Biochemist: The target is a DUF488 domain-containing protein from Alphaproteobacteria: MPSVLYTVGYEGADIVHFLRTLQDCGIKRLIDIRDVPISRKRGFSKTALANALEEQGIAYIHLKALGDPKAGREAMRRGDYPAFLEIYSSHIATTEGQKALRKAVELAEESPSILLCYERSPTHCHRTVVAKEMALLTDFTVKNVGVNP

The starting design is a 71-residue minibinder: MDEAELEEQLRQEQRILVQLIDYFIENRHRMSVAVRIVFIRLIIFIILFIRRLRRRLRRLRRRGGGGEEDE

Backbone model:
């Protein structure tokens, strides 16, 4: 039976509704794939988020090697999607990127897991590349969830 | 999303797709096999997403036209 891999972006969400969403999906592990896990949005910086998840019985892990490098983030900010995609594809193809992908697969096979990034829409977000590459390594069904207010 | 917003998103995705394909054709010779494979997969992903946006736009236009059948 194929495992389900969830993804979510926290853009436009508050921490209370975000946690509710994860509980409703039965999530046991959040895999943070942000390159820099810092946010002005209350509750979403690494330590605050990890503490809030722990209180809900959800494990937290940060896989920085799956993050979108600074050059890729800059390409996206200027709207240069081809440049972003080439930069991120090169990043994920490295030994470190592949090692992190295999770790993410291992974790997601152990328990219901969700990939975290910022963008509300999975389109043009590096989480779509991560989810697709993970699905090539094992038989995942990918489910993109939105945070309900 | 209203019809105007969906139309704009569709135009944006189509422009991105053309740019991505042109970029790939021009630059594939310097990409590794692994990078090319990931790049192609994402091009296919955008194509499928555009097809989904077109379907949503058709549904909105039918509802705006006075009769509708929802999925």
């Amino acid at each position: 039976m194929p495992s389900v891999l969830y993804t979510v972006g926290y853009e436009g969400a508050d921490i209370v509704h975000f946690l509710r969403t994860l509980q409703d999906c039965g999530i046991k592990r959040l895999i943070d794939i942000r390159d820099v896990p810092i946010s002005r949005k209350r509750g979403f910086s690494k330590t605050a988020l990890a503490n809030a998840l722990e209180e809900q019985g959800i494990a937290y892990i940060h896989l920085k090697a799956l993050g979108d490098p600074k050059a890729g983030r800059e390409a996206m900010r200027r709207g240069d999607y081809p440049a972003f995609l080439e930069i991120y594809s090169s990043h994920i193809a490295t030994t470190e990127g592949q090692k992190a992908l295999r770790k993410a697969v291992e974790l997601a096979e152990e328990s219901p897991s969700i990939l975290l990034c910022y963008e509300r829409s999975p389109t043009h977000c590096h989480r779509t590349v991560v989810a697709k590459e993970m699905a090539l390594l094992t038989d995942f069904t990918v489910k993109n969830v939105g945070v309900n207010p | 999303m209203d019809e105007a917003e969906l139309e704009e998103q569709l135009r944006q995705e189509q422009r991105i797709l053309v740019q991505l394909i042109d970029y790939f054709i021009e630059n594939r010779h310097r990409m590794s096999v692994a990078v090319r494979i990931v790049f192609i997969r994402l091009i296919i992903f955008i194509i499928l997403f555009i097809r989904r946006l077109r379907r949503r736009l058709r549904r909105l236009r039918r509802r705006g036209g006075g009769g509708e059948e929802d999925e």

Which site are we looking at?

Structural biologist: A mostly helical surface running from target G79 to S90 and from R120 to E133, including two loops, with N144 on a strand. Residues numbered 79 and above are the target's; lower numbers are the binder's. All structures and outcomes here are model predictions rather than experimental results. The starting design has no reliable placement on the target.

Biochemist: Is L42→M, in the binder's second helix, worth making?

Structural biologist: Probably, yes: a large gain in binding is predicted. The binder now docks convincingly, with M42 against target L85, T128 and V129. Unbranched, flexible methionine may fit this largely nonpolar patch better than leucine. This variant becomes the parent sequence.

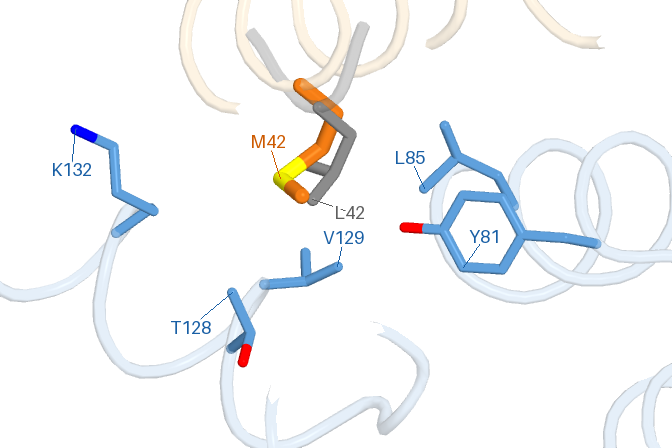
L42→M near target L85, T128 and V129, with the old side chain gray, the new one orange and target residues blue. The close-ups each come from a single predicted structure, whose polar contacts are dashed; the text counts only contacts that most of the models share.

Biochemist: Compare E13→D/F39→E with the parent sequence. Which binds more tightly?

Structural biologist: The parent, by prediction, so it stays. In the first helix, the shorter D13 hydrogen-bonds to target T123 instead of H124. In the second, F39 covers P82, L85 and E86, while E39 keeps only L85 and brings negative charge near E86. Either mutation could be responsible.

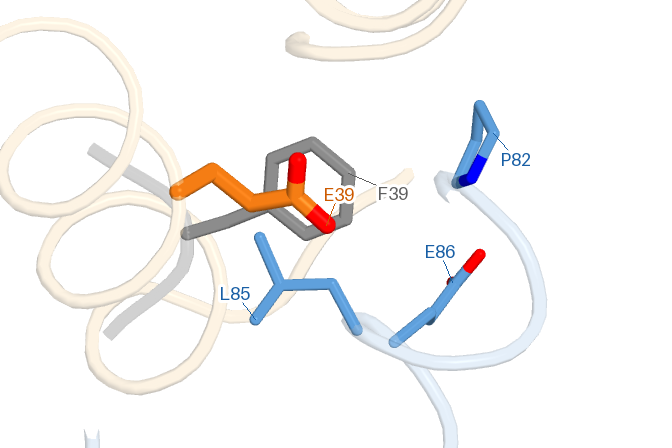
F39→E beside target P82, L85 and E86.

Biochemist: Does L20→E/F49→L bind more tightly than the parent?

Structural biologist: No, predicted binding is much weaker, and no dependable pose remains. In the parent, first-helix L20 rests on target Y81 and P82, and second-helix F49 on T123. Burying a carboxylate against those two rings is probably costly, though losing the binder's aromatic ring may matter too.

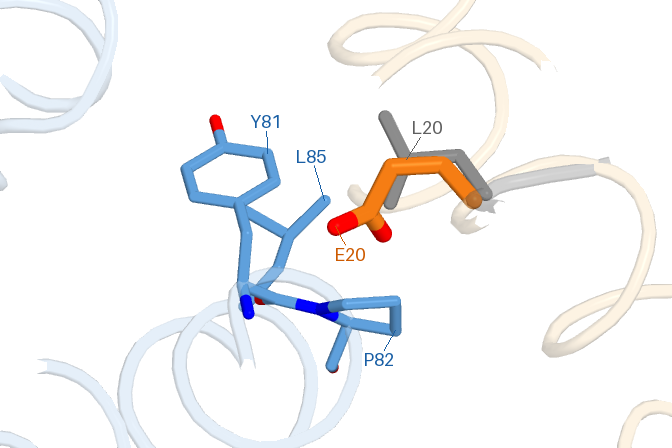
L20→E, overlaid on the parent's pose, near target Y81, P82 and L85.

Biochemist: What would you expect E13→R/F39→A to do to binding?

Structural biologist: Probably weaken it greatly; the model cannot place this variant with confidence. Arginine reverses the charge of the residue bonded to target H124, and alanine removes the ring covering P82, L85 and E86. Their effects cannot be separated.

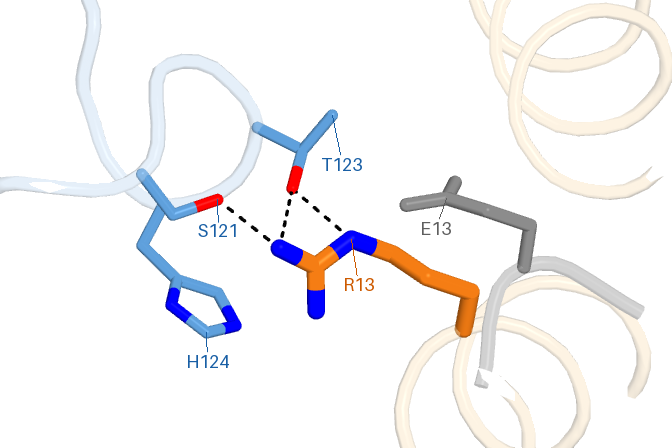
E13→R near target S121, T123 and H124.

Biochemist: How about E13→D/L20→D/F49→L? Worth it?

Structural biologist: Probably not; binding is predicted to fall sharply. D13 touches target T123 but lacks the bond to H124. D20 only grazes Y81, P82 and L85, and L49 hardly reaches T123. All three side chains shrink, which seems to loosen the fit.

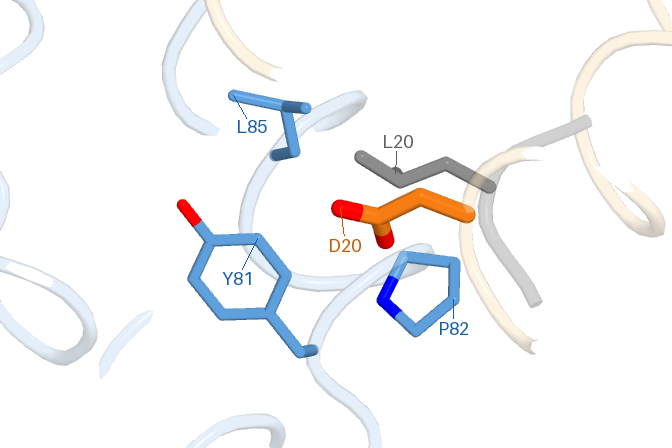
L20→D beside target Y81, P82 and L85.

Biochemist: Which is tighter, Y23→Q/R41→K/F45→L or the parent?

Structural biologist: The parent is predicted to be far tighter, and the variant's placement is uncertain. In the parent, first-helix Y23 lies on target P82 and hydrogen-bonds to E86. In the second helix, R41 forms a salt bridge with E133, and F45 covers T123, T128 and K132. Lysine keeps the charge, so I suspect the two lost rings, though neither is tested alone.

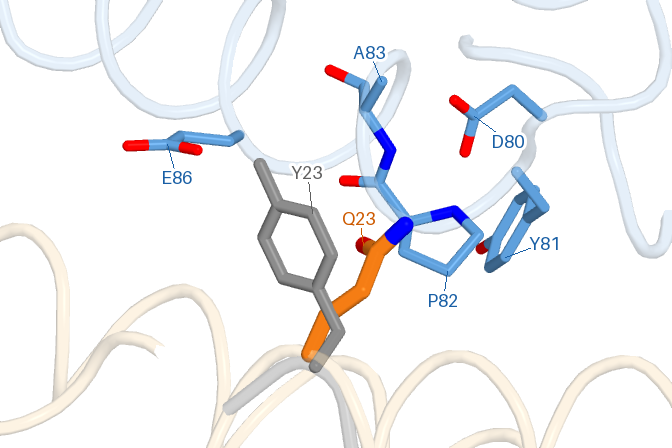
Y23→Q, overlaid on the parent's pose, near target Y81, P82 and E86.

Biochemist: Does R41→F/F45→Y/F49→Y bind the target more tightly?

Structural biologist: Yes, much more tightly in the prediction. F41 gives up the E133 salt bridge to lie on target T128 and K132, whose long carbon chain can support a ring. Y45 stays on T123 and T128 and adds a hydrogen bond to N144, while Y49 covers P122 as well as T123. In the first helix, E13 gains a bond to S121, and Q19 to the backbone of G79 and Y81. The credit belongs to the set, and all three carry forward.

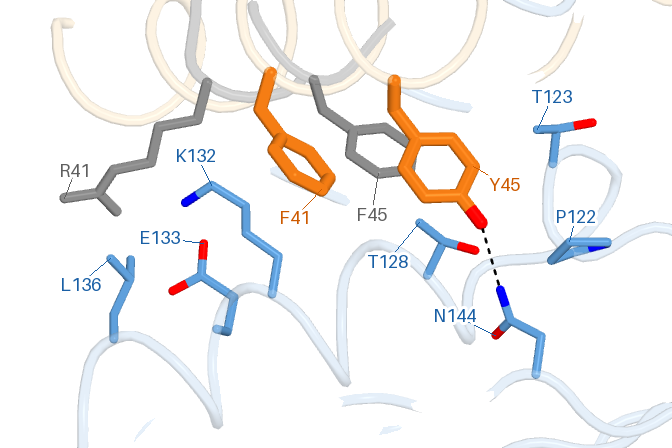
F45→Y and R41→F near target T123, T128, K132, E133 and N144.

Biochemist: What do you expect from E13→S alone?

Structural biologist: Probably much weaker binding, with no trustworthy pose. The parent's E13 hydrogen-bonds to target S121, T123 and H124. Serine is presumably too short to span that loop, and it lacks a carboxylate to accept several bonds at once.

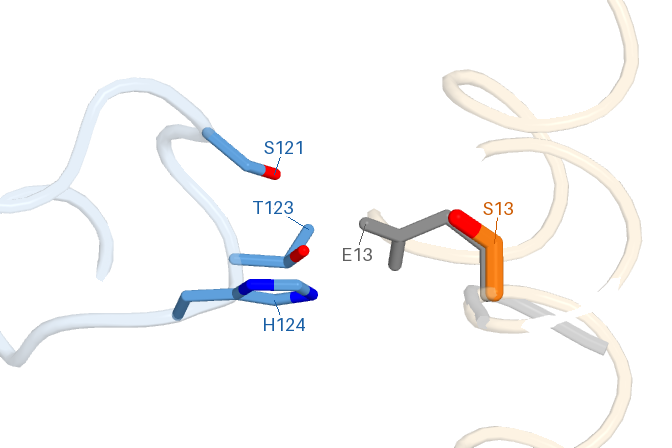
E13→S, overlaid on the parent's pose, near target S121, T123 and H124.

Biochemist: Is E5→D, early in the first helix, worth it?

Structural biologist: Not for binding; no real change is expected, so the parent stays. E5 only brushes target R120, and D5 has no lasting contact. E13 loses some packing on T123, apparently at little cost.

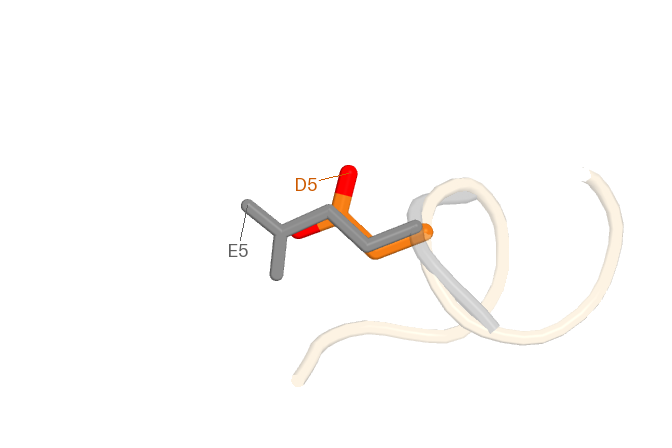
E5→D, with the old binder overlaid on the new pose and no target residue close enough to draw.

Biochemist: Between E13→R/R30→T/F41→S and the parent, which holds more tightly?

Structural biologist: The parent, by a wide predicted margin. R13 keeps only the T123 bond of glutamate's three. T30, in the first helix, loses arginine's salt bridge to target E86. S41 hydrogen-bonds to K132 but gives up the ring's packing, and Q19 loses its backbone bonds. Several losses probably add up.

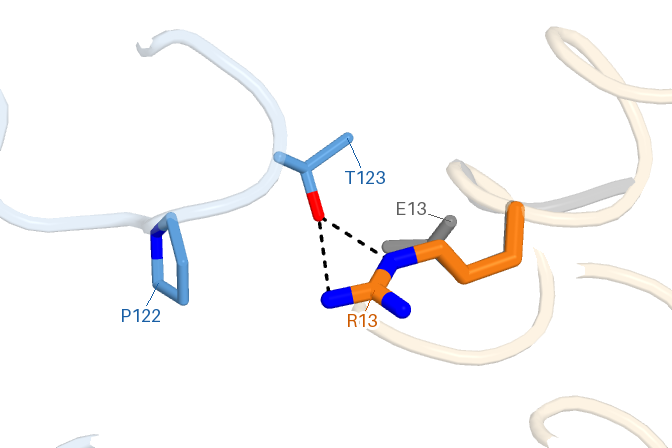
E13→R near target P122 and T123, with the old binder overlaid on the new pose.

Biochemist: Is binding tighter with M42→Y?

Structural biologist: No, it is predicted to be far weaker. Tyrosine keeps target L85 and T128 and bonds to the T123 backbone, but loses V129. E13's bond to S121 and Q19's to G79 also disappear. As with leucine, the patch seems to suit a bulky side chain less well than a slender one.

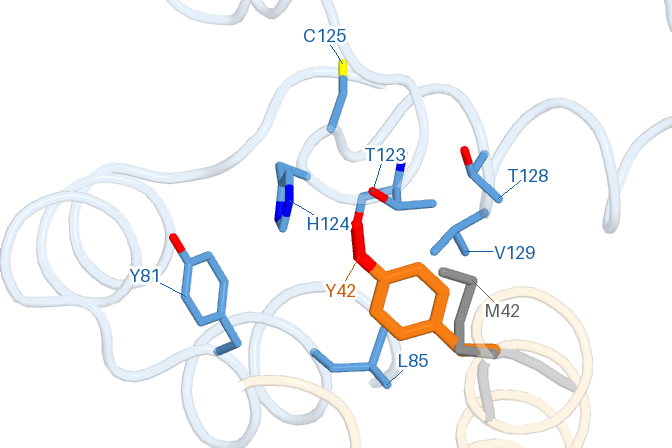
M42→Y among target L85, T123, T128 and V129.

Biochemist: What should V35→K/I37→S, both in the second helix, do?

Structural biologist: Probably strengthen binding. V35 merely rests on target S89, whereas K35 forms a salt bridge with E86 and a hydrogen bond to S90. I37 scarcely meets K132, but S37 hydrogen-bonds to it. Matching polar partners plausibly outweighs the losses, which include the R30–E86 bridge and the Y45–N144 bond. Both mutations join the parent sequence, though their separate shares are unknown.

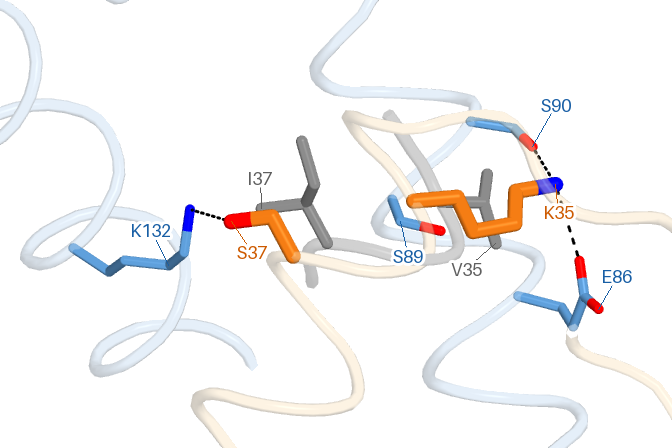
V35→K and I37→S near target E86, S89, S90 and K132.

Biochemist: Would E13→S/K35→V be worthwhile?

Structural biologist: Probably not; a steep drop is predicted, and the docking becomes unreliable. The mutations remove both E13's network on the target loop and K35's links to E86 and S90. Earlier parents dock with V35, while E13→S alone disrupts the pose, so serine is the likelier cause.

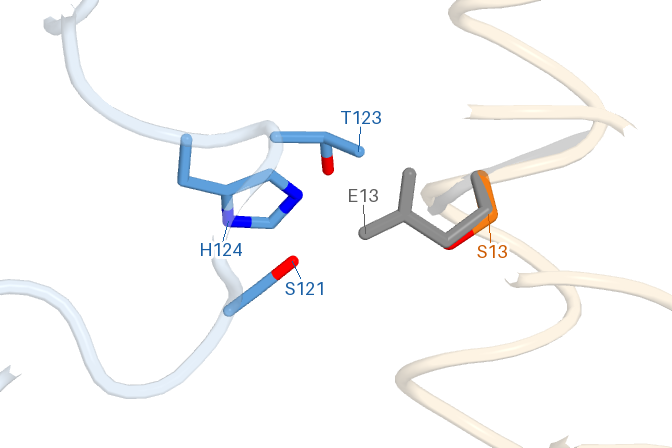
E13→S, overlaid on the parent's pose, beside target S121, T123 and H124.

Biochemist: Compare I16→M/Y23→F/Y45→D with the parent. Which is tighter?

Structural biologist: The parent is modelled as much tighter. First-helix M16 actually touches more than isoleucine, adding target T123 and H124 to Y81. But F23 lacks the hydroxyl that bonds to E86, and D45 loses P122 and T123, keeping only T128. Trading that broad ring for a small charge may be the main cost.

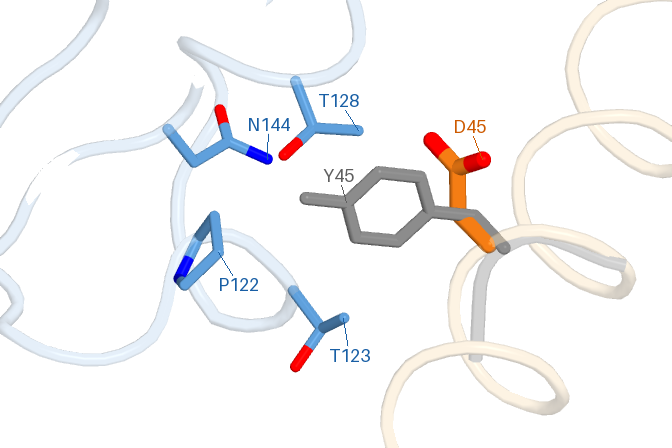
Y45→D near target P122, T123, T128 and N144.

Biochemist: Does I16→V tighten binding?

Structural biologist: No, predicted binding is essentially unchanged. Valine, one carbon smaller, still sits against target Y81, which seems sufficient, although M42 loses touch with T123. The parent keeps I16.

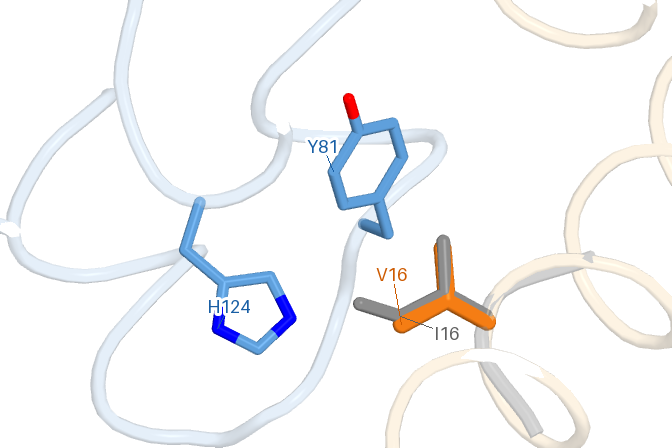
I16→V beside target Y81 and H124.

Biochemist: What effect would you expect from Q19→V/V38→S/Y45→F?

Structural biologist: Probably a severe weakening, with no well-defined pose. Valine cannot make Q19's side-chain bonds to the target backbone at G79 and Y81. Serine puts a polar group where second-helix V38 nestles against L85, S89 and V129. An earlier parent docks with F45, so I suspect the other two more.

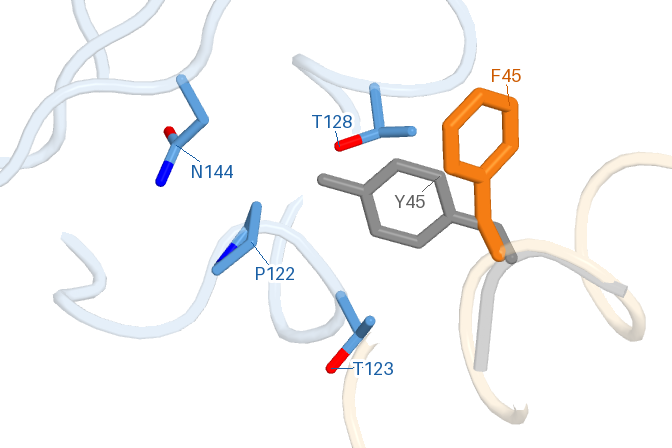
Y45→F, overlaid on the parent's pose, near target P122, T123, T128 and N144.

Biochemist: Is M1→I/E13→R worth having?

Structural biologist: Probably not; binding is predicted to fall. M1, at the binder's tip, only skims target R120, and I1 makes no stable contact. R13 bonds to S121 and T123 but merely leans on H124, while first-helix Q9 and Q12 lose their hold on that loop. Arginine appears to be an incomplete substitute for glutamate.

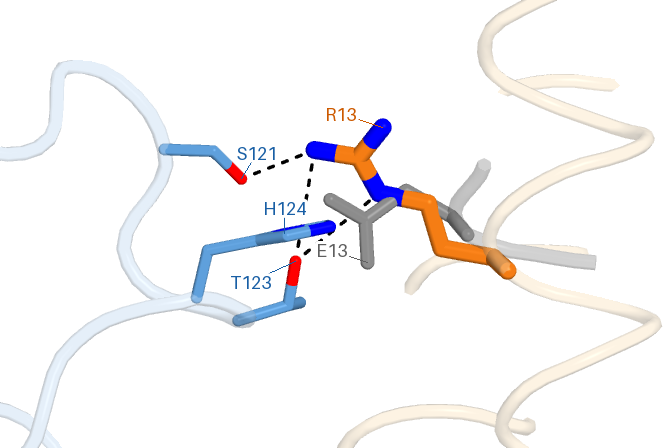
E13→R beside target S121, T123 and H124.

Biochemist: Which binds more tightly, E13→Y/Q19→I/Y23→F or the parent?

Structural biologist: The parent, by far, in the prediction; the variant has no convincing position. All three mutations replace first-helix hydrogen bonders, serving the target's S121–H124 loop, the G79 and Y81 backbone, and E86. Greasier side chains presumably cannot make up for those bonds.

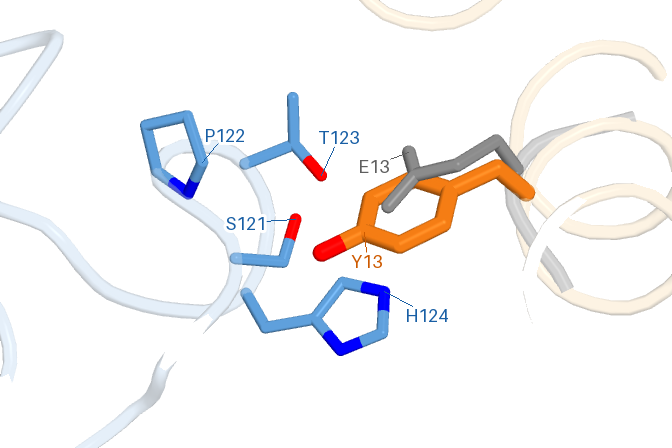
E13→Y, overlaid on the parent's pose, near target S121, T123 and H124.

Biochemist: Does E13→H/Y23→E/F41→D bind more tightly than the parent?

Structural biologist: No, much weaker binding is predicted, and the binder shifts. H13 touches target T123 without glutamate's hydrogen bonds, E23 keeps P82 but loses the like-charged E86, and D41 hardly meets K132. A new salt bridge from E5 to R120 apparently cannot compensate.

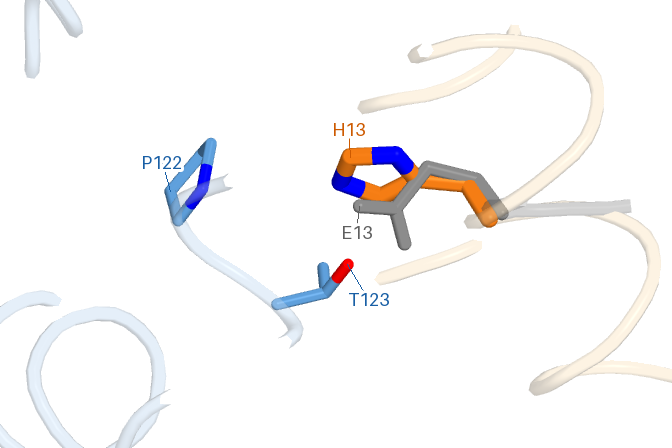
E13→H near target P122 and T123, with the old binder overlaid on the new pose.

Biochemist: Which design comes out best overall?

Structural biologist: The one carrying V35→K/I37→S/R41→F/L42→M/F45→Y/F49→Y. It has a confidently modelled interface and far stronger predicted binding than the start. Its sequence is: MDEAELEEQLRQEQRILVQLIDYFIENRHRMSVAKRSVFIFMIIYIILYIRRLRRRLRRLRRRGGGGEEDE

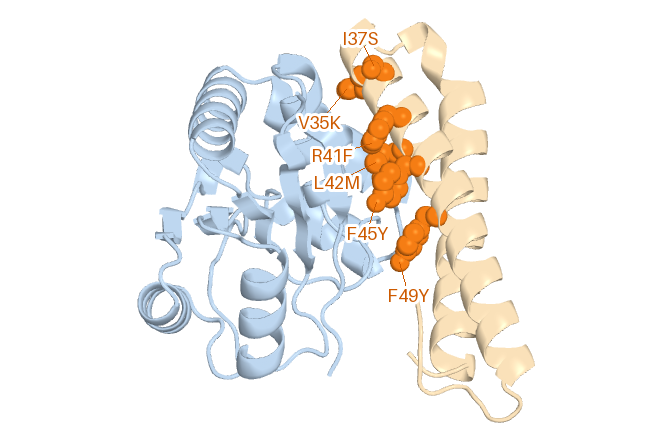
The final complex, with the target pale blue, the binder pale orange and side chains that differ from the start as orange spheres.

Biochemist: So what does this target want from a binder?

Structural biologist: The predictions favor a nonpolar center with well-matched polar edges. Single mutations give the clearest evidence: methionine at binder position 42 against target L85, T128 and V129, and glutamate at 13 bonding to S121, T123 and H124. Position 16 accepts isoleucine or valine against Y81, and position 5 seems to matter little.

The rest comes from combined mutations and is less certain. The models favor aromatic rings at 39, over L85 and E86, and at 41, 45 and 49, along P122, T123, T128 and K132. They favor aliphatic L20 and V38 around L85, Q19 for the backbone of G79 and Y81, Y23 and K35 for E86, and S37 for K132.

They argue against replacing E13, putting leucine or tyrosine at 42, shrinking the contact rings, or placing acidic side chains at 20, 23, 39, 41 or 45.